A helix-borne glutamate, met by three antibody side chains at once in the starting model, marks this site on a Lachnospiraceae transposase IS111A/IS1328/IS1533 N-terminal domain-containing protein. The binder is an antibody Fv, numbered sequentially along each chain. All structures and binding outcomes here are computed predictions, not laboratory measurements.

Target: MLMDNRSAYVNKLQGELHMAFPQYLGIFSKVTTNTSLTLLETYTSPDAFIEADKQEIVDVIKPTARFGLTYANNKYHAIIQAAHEAQAFGYIIDSNIRRIRLYISFIRKYDVKVQSKLTLLSHRK

Starting design and first lead: VH: EVQLVQSGAEVKKPGESLKISCKGSGYKFTRYWIGWVRQMPGKGLEWMGMISTYNSETYYSEKFKVQVTISADKSISTAYLQWSSLKASDTAMYYCARILAFTSPIARYWGQGTLVTVSS VL: DIVMTQTPLSLSVTPGQPASISCRSSQSLLNFNGKNQLHWYLQKPGQSPQLLIYEASNRLSGVPDRFSGSGSGTDFTLKISRVEAEDVGVYYCMQSLPMIATFGQGTKVEIK

Folding the sequences together gives this model.
Amino acid sequence: MLMDNRSAYVNKLQGELHMAFPQYLGIFSKVTTNTSLTLLETYTSPDAFIEADKQEIVDVIKPTARFGLTYANNKYHAIIQAAHEAQAFGYIIDSNIRRIRLYISFIRKYDVKVQSKLTLLSHRK
Amino acid sequence: EVQLVQSGAEVKKPGESLKISCKGSGYKFTRYWIGWVRQMPGKGLEWMGMISTYNSETYYSEKFKVQVTISADKSISTAYLQWSSLKASDTAMYYCARILAFTSPIARYWGQGTLVTVSS
Amino acid sequence: DIVMTQTPLSLSVTPGQPASISCRSSQSLLNFNGKNQLHWYLQKPGQSPQLLIYEASNRLSGVPDRFSGSGSGTDFTLKISRVEAEDVGVYYCMQSLPMIATFGQGTKVEIK
Repeated sequence: MLMDNRSAYVNKLQGELHMAFPQYLGIFSKVTTNTSLTLLETYTSPDAFIEADKQEIVDVIKPTARFGLTYANNKYHAIIQAAHEAQAFGYIIDSNIRRIRLYISFIRKYDVKVQSKLTLLSHRK
Repeated sequence: EVQLVQSGAEVKKPGESLKISCKGSGYKFTRYWIGWVRQMPGKGLEWMGMISTYNSETYYSEKFKVQVTISADKSISTAYLQWSSLKASDTAMYYCARILAFTSPIARYWGQGTLVTVSS
Repeated sequence: DIVMTQTPLSLSVTPGQPASISCRSSQSLLNFNGKNQLHWYLQKPGQSPQLLIYEASNRLSGVPDRFSGSGSGTDFTLKISRVEAEDVGVYYCMQSLPMIATFGQGTKVEIK
């Protein structure tokens, strides 16, 4: 089943993060939120988040109408804190990065497939 | 400072080949996709396609799928757009843009454009 | 392919007055995560395009708050509450559902 395949890659992603970047888990309500996947796809590693342009990360998080810029800044600081902690206790190597990006790619491709089906069903009505 | 610097203007004849470039600097090139956008004289923007600079996975809009090749050389932080045989209808400005992610193609940084003129 | 239709195609505005640009898609741009995959770009005369608003309503940092985006599904609007001389140019909406992006035709905004 398509849902079983997606869940398997979500489990693999969570497992890889638990092993290599556990401090990232819990920053977003789910690691598979669009914001979280976008950040992980782009940066992936603790070092990359620390080196990143703050404004770009803040823009990806970009506030909902309710929480605004304060929410985005708080999430940014939580991510940077998590990245610093990961550097101190056990950080990602190249093989972890490759697997994380691979699992995200599969999750993204599955979500594209589902979106296409939903769009087609909506259009037919 | 993030910069995308494109190769200079080109004047070509129909049937000639061409490869234009987009060099990224001020960031880790392999972290972002590169997209290409065409703008014909006096016309609007047209999305052509994008490439992952990490693994060279490439996506084209249907209109451009067989007309151009998108490639990248991550060792020199450069993406390319190329034609095997130019047509007069390829006369346009071509932009590259740094794309945040596959399913979030937010293009915050753009190259300056490369004007390609194809005429007899 | 998803067709993006902008109206109007040309808009002439007295400085300080509001402007409104509509973008309609042939298919819903709402993904299953509840995010509209619709973005707004401005191309000022002689310049490369610049991103203003992403995911229908999120202003990019540095974009003045006189710009606002709204809408969902198939119908989207960009508003400029008080048009300034620096706002002249062509505004494009763009859908970004995965695999194929598409721009609208553009809306040229001029000062009277």

Problem. What does light p.Arg59Trp do in CDR-L2?

Solution. Computed binding goes down sharply. The arginine only grazes target Lys62, and the variant cannot be placed reliably on the target. So slight a contact does not explain the loss.

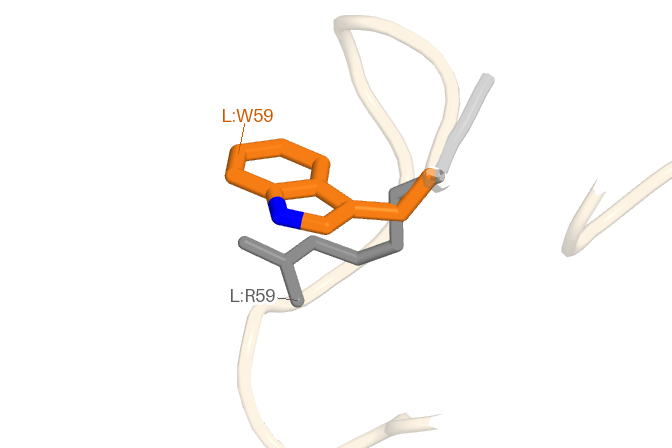
Light p.Arg59Trp is overlaid on the earlier pose, old side chain gray and new orange, with no target residue (blue in other close-ups) near enough to draw. Here and below, any dashes link polar atoms that lie close in one sampled model; the description keeps to bonds found in a majority of the models.

Problem. How does the framework mutation light p.Tyr54Gln fare?

Solution. Computed binding holds about level, and the current lead stays. Glutamine keeps the tyrosine's hydrogen bond to the backbone of target Asp59 but gives up its packing on Asp59 and Lys62. Heavy Arg108 also loses its salt bridge to target Asp53, so these lost contacts appear dispensable.

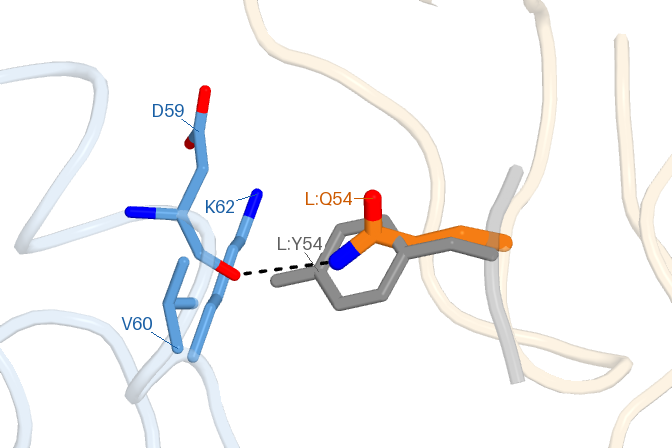
Light p.Tyr54Gln is shown with target Asp59, Val60 and Lys62.

Problem. What follows from heavy p.Arg98Leu, at the base of CDR-H3?

Solution. Computed binding goes far down. The arginine forms a salt bridge with target Glu56, the glutamate also met by heavy Tyr32 and Leu100. Leucine cannot pair with that charge, which may be why the variant finds no dependable pose.

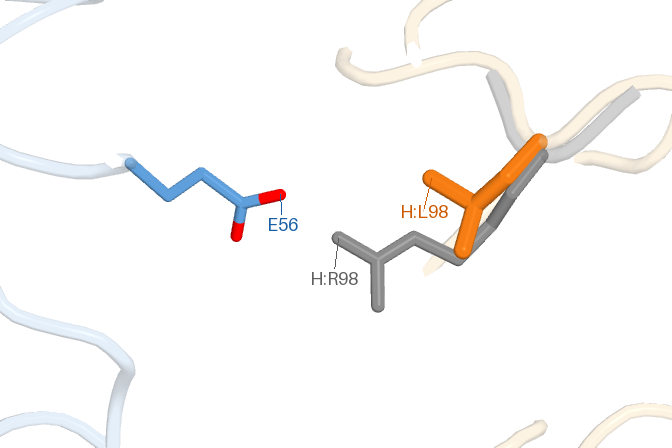
Heavy p.Arg98Leu is overlaid on the earlier pose beside target Glu56.

Problem. What is the effect of heavy p.Arg31Trp in CDR-H1?

Solution. Computed binding drops steeply. Arginine rests against target Ala48 and pairs with Glu51, whereas the variant's placement is uncertain. A bulky, neutral ring probably cannot stand in for a salt bridge.

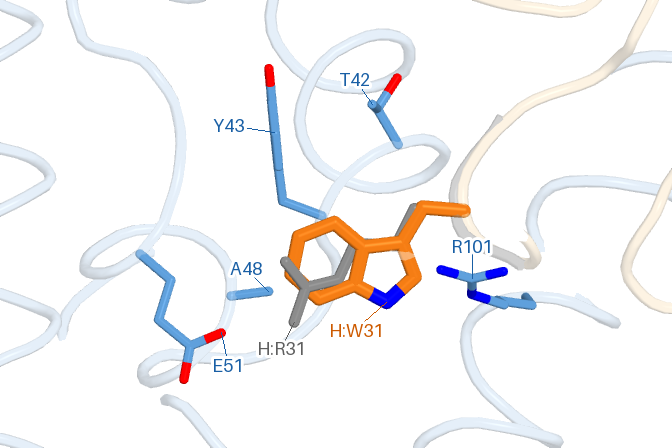
Heavy p.Arg31Trp appears with target Ala48, Glu51 and Arg101.

Problem. What about heavy p.Arg31Lys, which keeps the charge?

Solution. Computed binding again goes far down. No trustworthy pose shows lysine taking over the bridge to target Glu51. Positive charge alone seems insufficient, perhaps because lysine lacks arginine's reach and forked hydrogen-bonding tip.

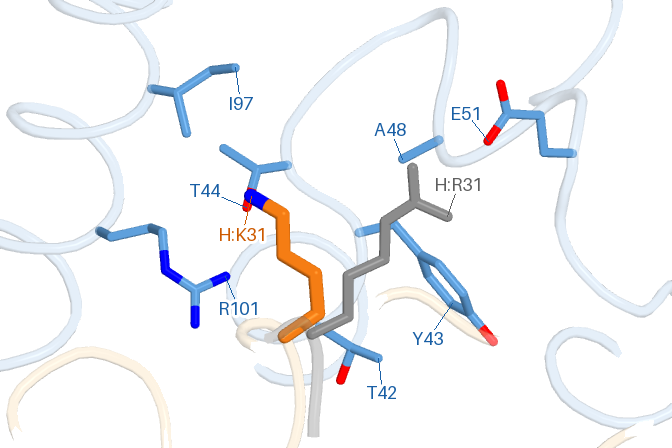
Heavy p.Arg31Lys is overlaid on the earlier pose near target Ala48, Glu51 and Arg101.

Problem. How does heavy p.Arg108Asn in CDR-H3 compare with the current lead?

Solution. It takes computed binding down by a wide margin. The arginine bridges to target Asp53 and Asp59, and the variant has no settled pose. Short, neutral asparagine is likely a poor partner for this acidic patch.

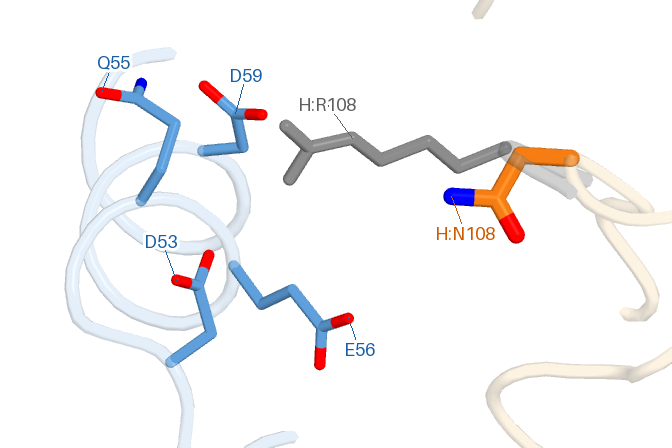
Heavy p.Arg108Asn is drawn with target Asp53, Gln55, Glu56 and Asp59.

Problem. What happens with heavy p.Lys28Pro in CDR-H1?

Solution. Computed binding falls heavily. Lysine only brushes target Glu51, and the variant's contacts cannot be assigned reliably, so contacts explain little. Proline restricts the backbone and may distort the loop carrying heavy Arg31 and Tyr32.

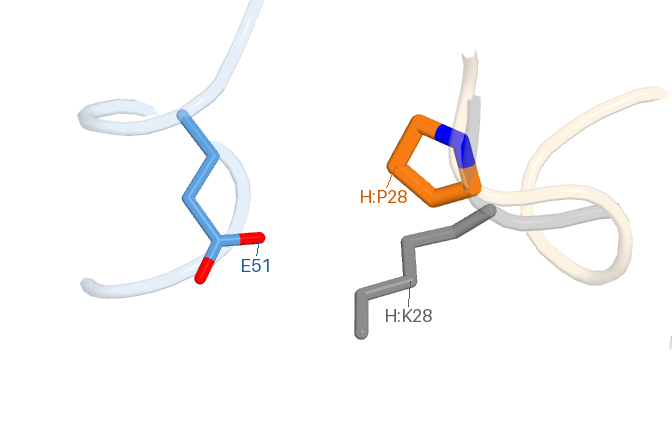
Heavy p.Lys28Pro is shown beside target Glu51.

Problem. Back in the framework, what does light p.Tyr54Glu do?

Solution. Computed binding goes down sharply. Tyrosine hydrogen-bonds to the backbone of target Asp59, while this variant yields no convincing complex. Since similarly sized glutamine is tolerated, the likely trouble is that glutamate cannot donate that bond and brings negative charge beside an aspartate.

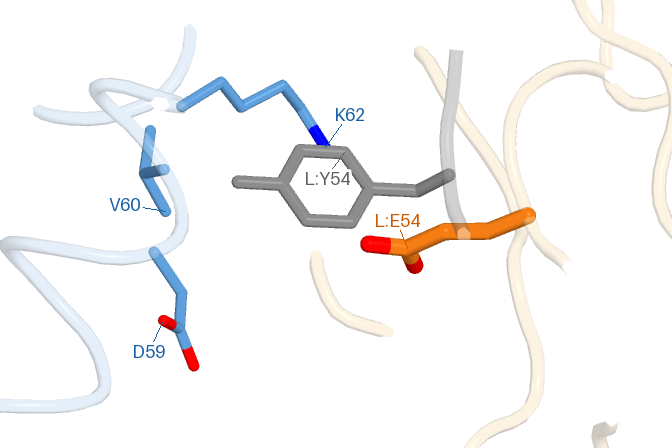
Light p.Tyr54Glu appears with target Asp59, Val60 and Lys62.

Problem. On the other chain, how does heavy p.Tyr54Gln in CDR-H2 fare?

Solution. There is a large fall in computed binding. This tyrosine lies against target Arg101, and with glutamine the pose becomes uncertain. An aromatic face suits arginine's flat, charged group, and a flexible amide probably offers too little surface.

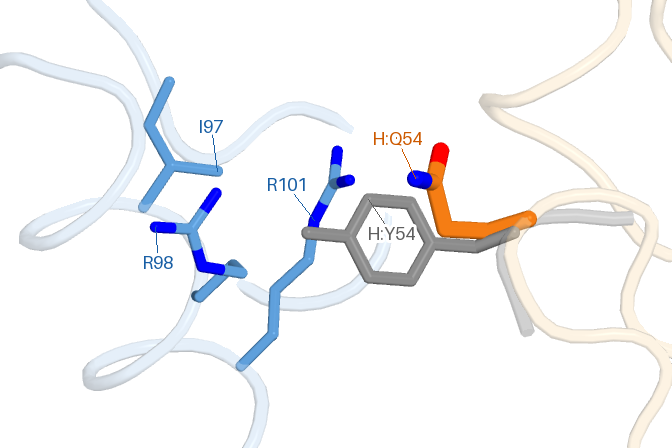
Heavy p.Tyr54Gln is drawn with target Ile97, Arg98 and Arg101.

Problem. What comes of heavy p.Glu57Asp in the same loop?

Solution. Computed binding goes far down, leaving the starting design as the current lead. Glutamate forms a salt bridge with target Lys109, but the variant cannot be positioned with confidence. Aspartate has the same charge and is one carbon shorter, which suggests that reach matters.

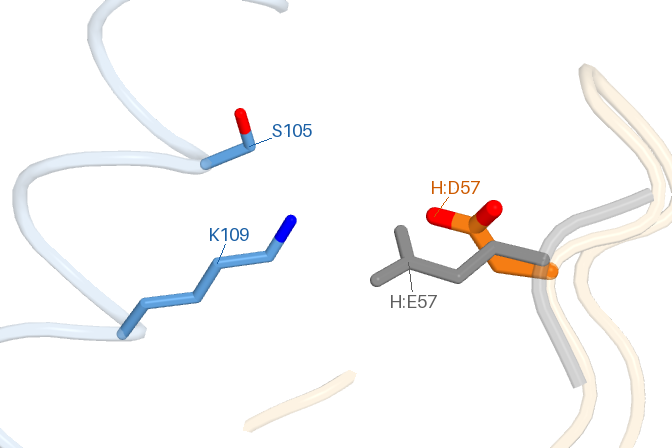
Heavy p.Glu57Asp is shown with target Ser105 and Lys109.

Problem. What does light p.Phe32Ile do in CDR-L1?

Solution. Computed binding goes up, and this variant becomes the current lead. Like phenylalanine, isoleucine touches target Leu118 and hydrogen-bonds through its backbone to Gln115. It also packs against target Asp111 and Gln115, so the branched side chain seems to fit more closely along this helix.

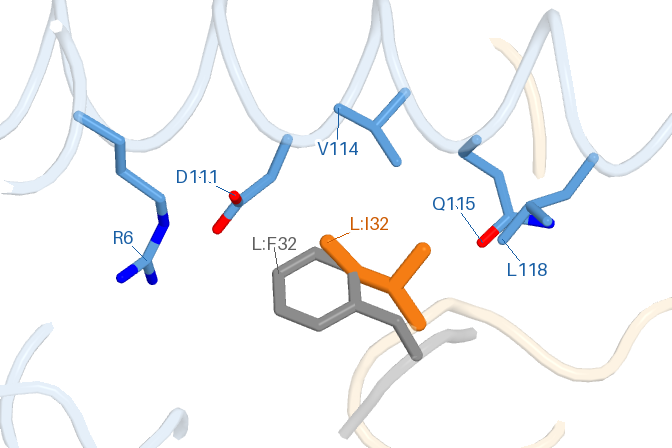
Light p.Phe32Ile appears with target Asp111, Gln115 and Leu118.

Problem. With light Ile32 in place, how does the charge reversal heavy p.Arg31Asp fare?

Solution. Computed binding goes down, and the mutation is not kept. Arginine's contacts with target Ala48 and Glu51 give way to packing on Thr42 and a salt bridge with Arg101. Heavy Tyr32 gains packing on target Tyr43, while light Ile32 loses target Leu118. The replacement bridge may explain why aspartate costs less than tryptophan or lysine.

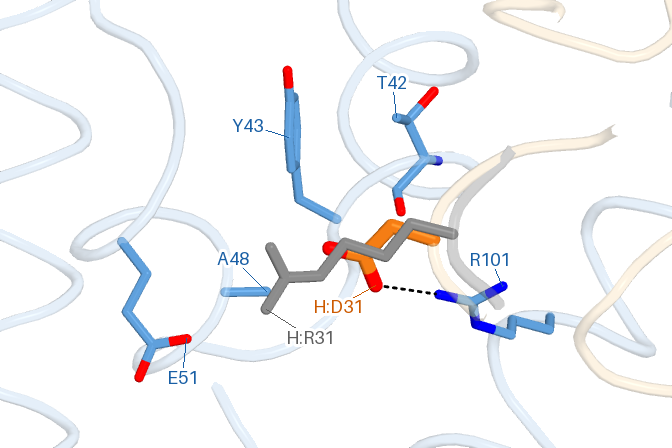
Heavy p.Arg31Asp is drawn with target Thr42, Ala48, Glu51 and Arg101.

Problem. What is the effect of light p.Asn33Tyr in CDR-L1?

Solution. Computed binding goes up sharply, making this the current lead. Asparagine scarcely reaches target Asn34, whereas tyrosine packs against Asn34 and Asp111 and hydrogen-bonds to target Arg108 and Asp111. A long ring with a polar tip plausibly fills a gap between these helical residues. That apparently outweighs the loss of two backbone hydrogen bonds, from heavy Phe102 to target Glu41 and light Leu30 to target Gln115, and of light Gln27's contact with target His123.

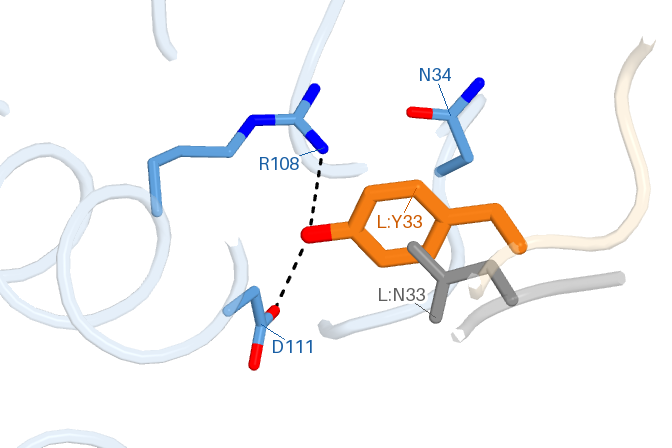
Light p.Asn33Tyr is shown with target Asn34, Arg108 and Asp111.

Problem. What happens with nearby light p.Leu30Ile?

Solution. Computed binding is essentially unchanged, so leucine stays. Both isomers merely skim target Gln115, and moving the branch point seems to matter little this far from the surface.

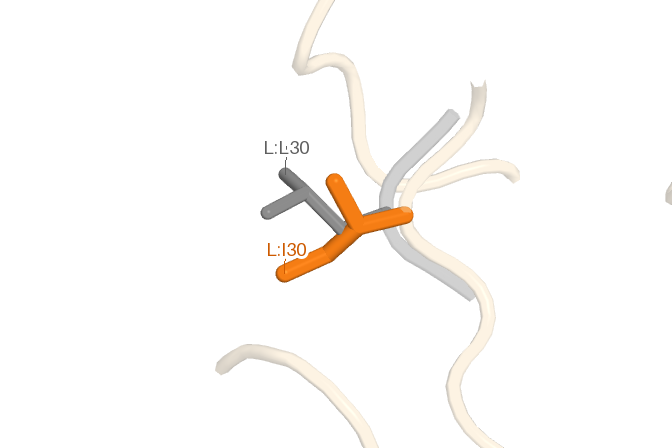
Light p.Leu30Ile is shown with no target residue close enough to draw.

Problem. How does heavy p.Tyr32Arg in CDR-H1 compare with the current lead?

Solution. Computed binding drops a long way. Tyrosine packs against target Thr42 and Glu56 and hydrogen-bonds to the latter, but arginine bonds only to the Glu56 backbone, and the pose shifts. Heavy Arg98 and Leu100 lose their contacts with target Glu56, and heavy Arg31 leaves target Ala48. Light Gln27, Tyr54 and Asn58 pick up target His123, Pro63 and Thr64 respectively, apparently too little to compensate. The ring probably helps organize the cluster around the glutamate.

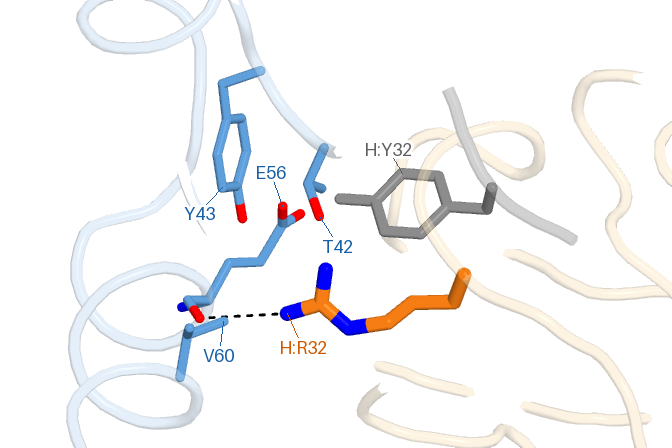
Heavy p.Tyr32Arg appears with target Thr42, Tyr43, Glu56 and Val60.

Problem. What does heavy p.Tyr54Trp do in CDR-H2?

Solution. Computed binding stays about the same, and tyrosine is retained. Tryptophan keeps the packing on target Arg101 and adds Leu102 to no clear benefit. Taken with the glutamine variant, this suggests that an aromatic face matters more than its size.

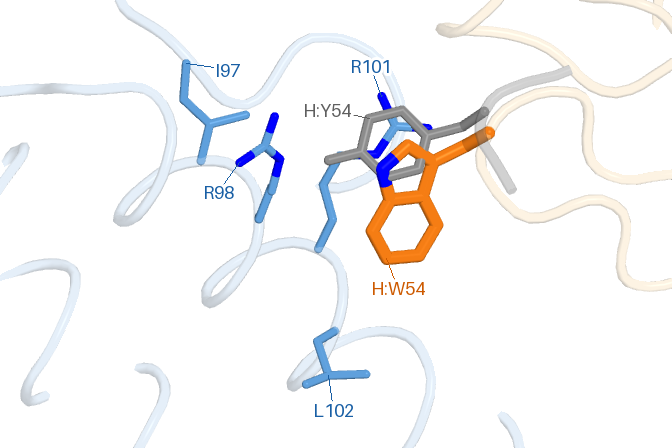
Heavy p.Tyr54Trp is drawn with target Ile97, Arg101 and Leu102.

Problem. How does heavy p.Arg31Asp fare now that the current lead also carries light Tyr33?

Solution. This time computed binding goes up, and the mutation is kept. Arginine's packing on target Thr42 and Ala48 and its bridge to Glu51 are exchanged for a bridge to Arg101. Heavy Tyr32 gains packing and a hydrogen bond with target Tyr43, and heavy Tyr54 reaches target Ile97. Heavy Tyr32 and Leu100 stop packing on target Glu56, as does light Leu97 on target Gln115. The two backgrounds differ only at light position 33, so that tyrosine may seat the antibody in a way that favors the exchange, though the contacts do not show how.

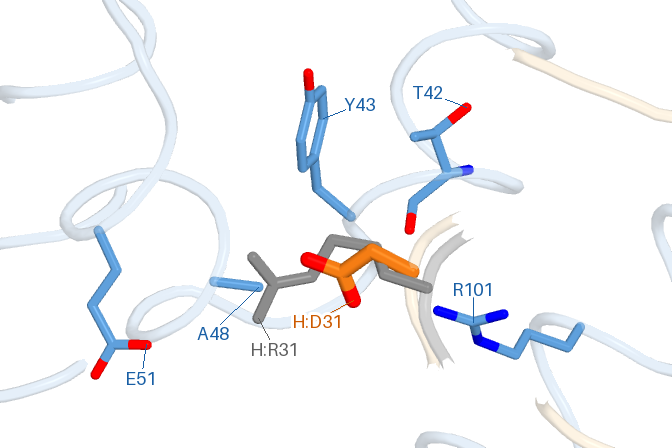
Heavy p.Arg31Asp is shown with target Thr42, Tyr43, Glu51 and Arg101.

The best design overall is light p.Phe32Ile + light p.Asn33Tyr + heavy p.Arg31Asp, with computed binding far above the start and a confidently predicted interface.

Final design: VH: EVQLVQSGAEVKKPGESLKISCKGSGYKFTDYWIGWVRQMPGKGLEWMGMISTYNSETYYSEKFKVQVTISADKSISTAYLQWSSLKASDTAMYYCARILAFTSPIARYWGQGTLVTVSS VL: DIVMTQTPLSLSVTPGQPASISCRSSQSLLNIYGKNQLHWYLQKPGQSPQLLIYEASNRLSGVPDRFSGSGSGTDFTLKISRVEAEDVGVYYCMQSLPMIATFGQGTKVEIK

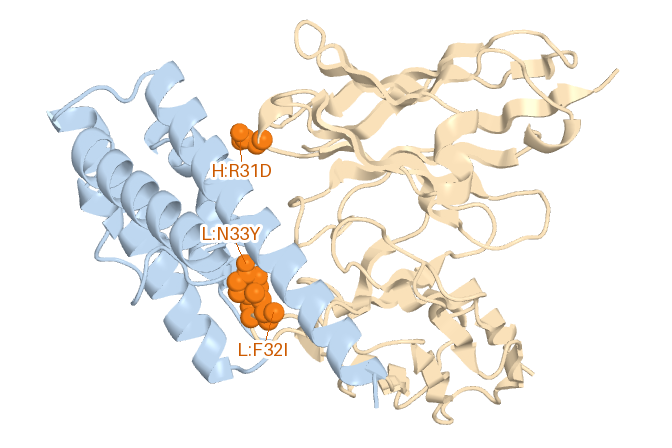
The final complex has the target in pale blue, the binder in pale orange and the side chains that differ from the start as orange spheres.

Against this target, the predictions favor well-placed charges: arginines at heavy 98 and 108 facing target Glu56 and Asp59, and glutamate at heavy 57 reaching target Lys109. Heavy 31 does best with a salt bridge, from aspartate to target Arg101 when light Tyr33 is present, and otherwise from arginine to target Glu51.

They also favor tyrosine at heavy 32 against target Thr42, Tyr43 and Glu56, an aromatic ring at heavy 54 on target Arg101, and a neutral hydrogen-bond donor at light 54 for the backbone of target Asp59. Around target Asp111, they prefer branched isoleucine at light 32 and tyrosine at light 33, the largest single gain.

They disfavor shortening or neutralizing the salt-bridging side chains without supplying a new partner, an acid at light 54, and flexible polar replacements for the rings at heavy 32 and 54. Proline at heavy 28 and tryptophan at light 59 are also predicted to be costly, although the original residues hardly touch the target.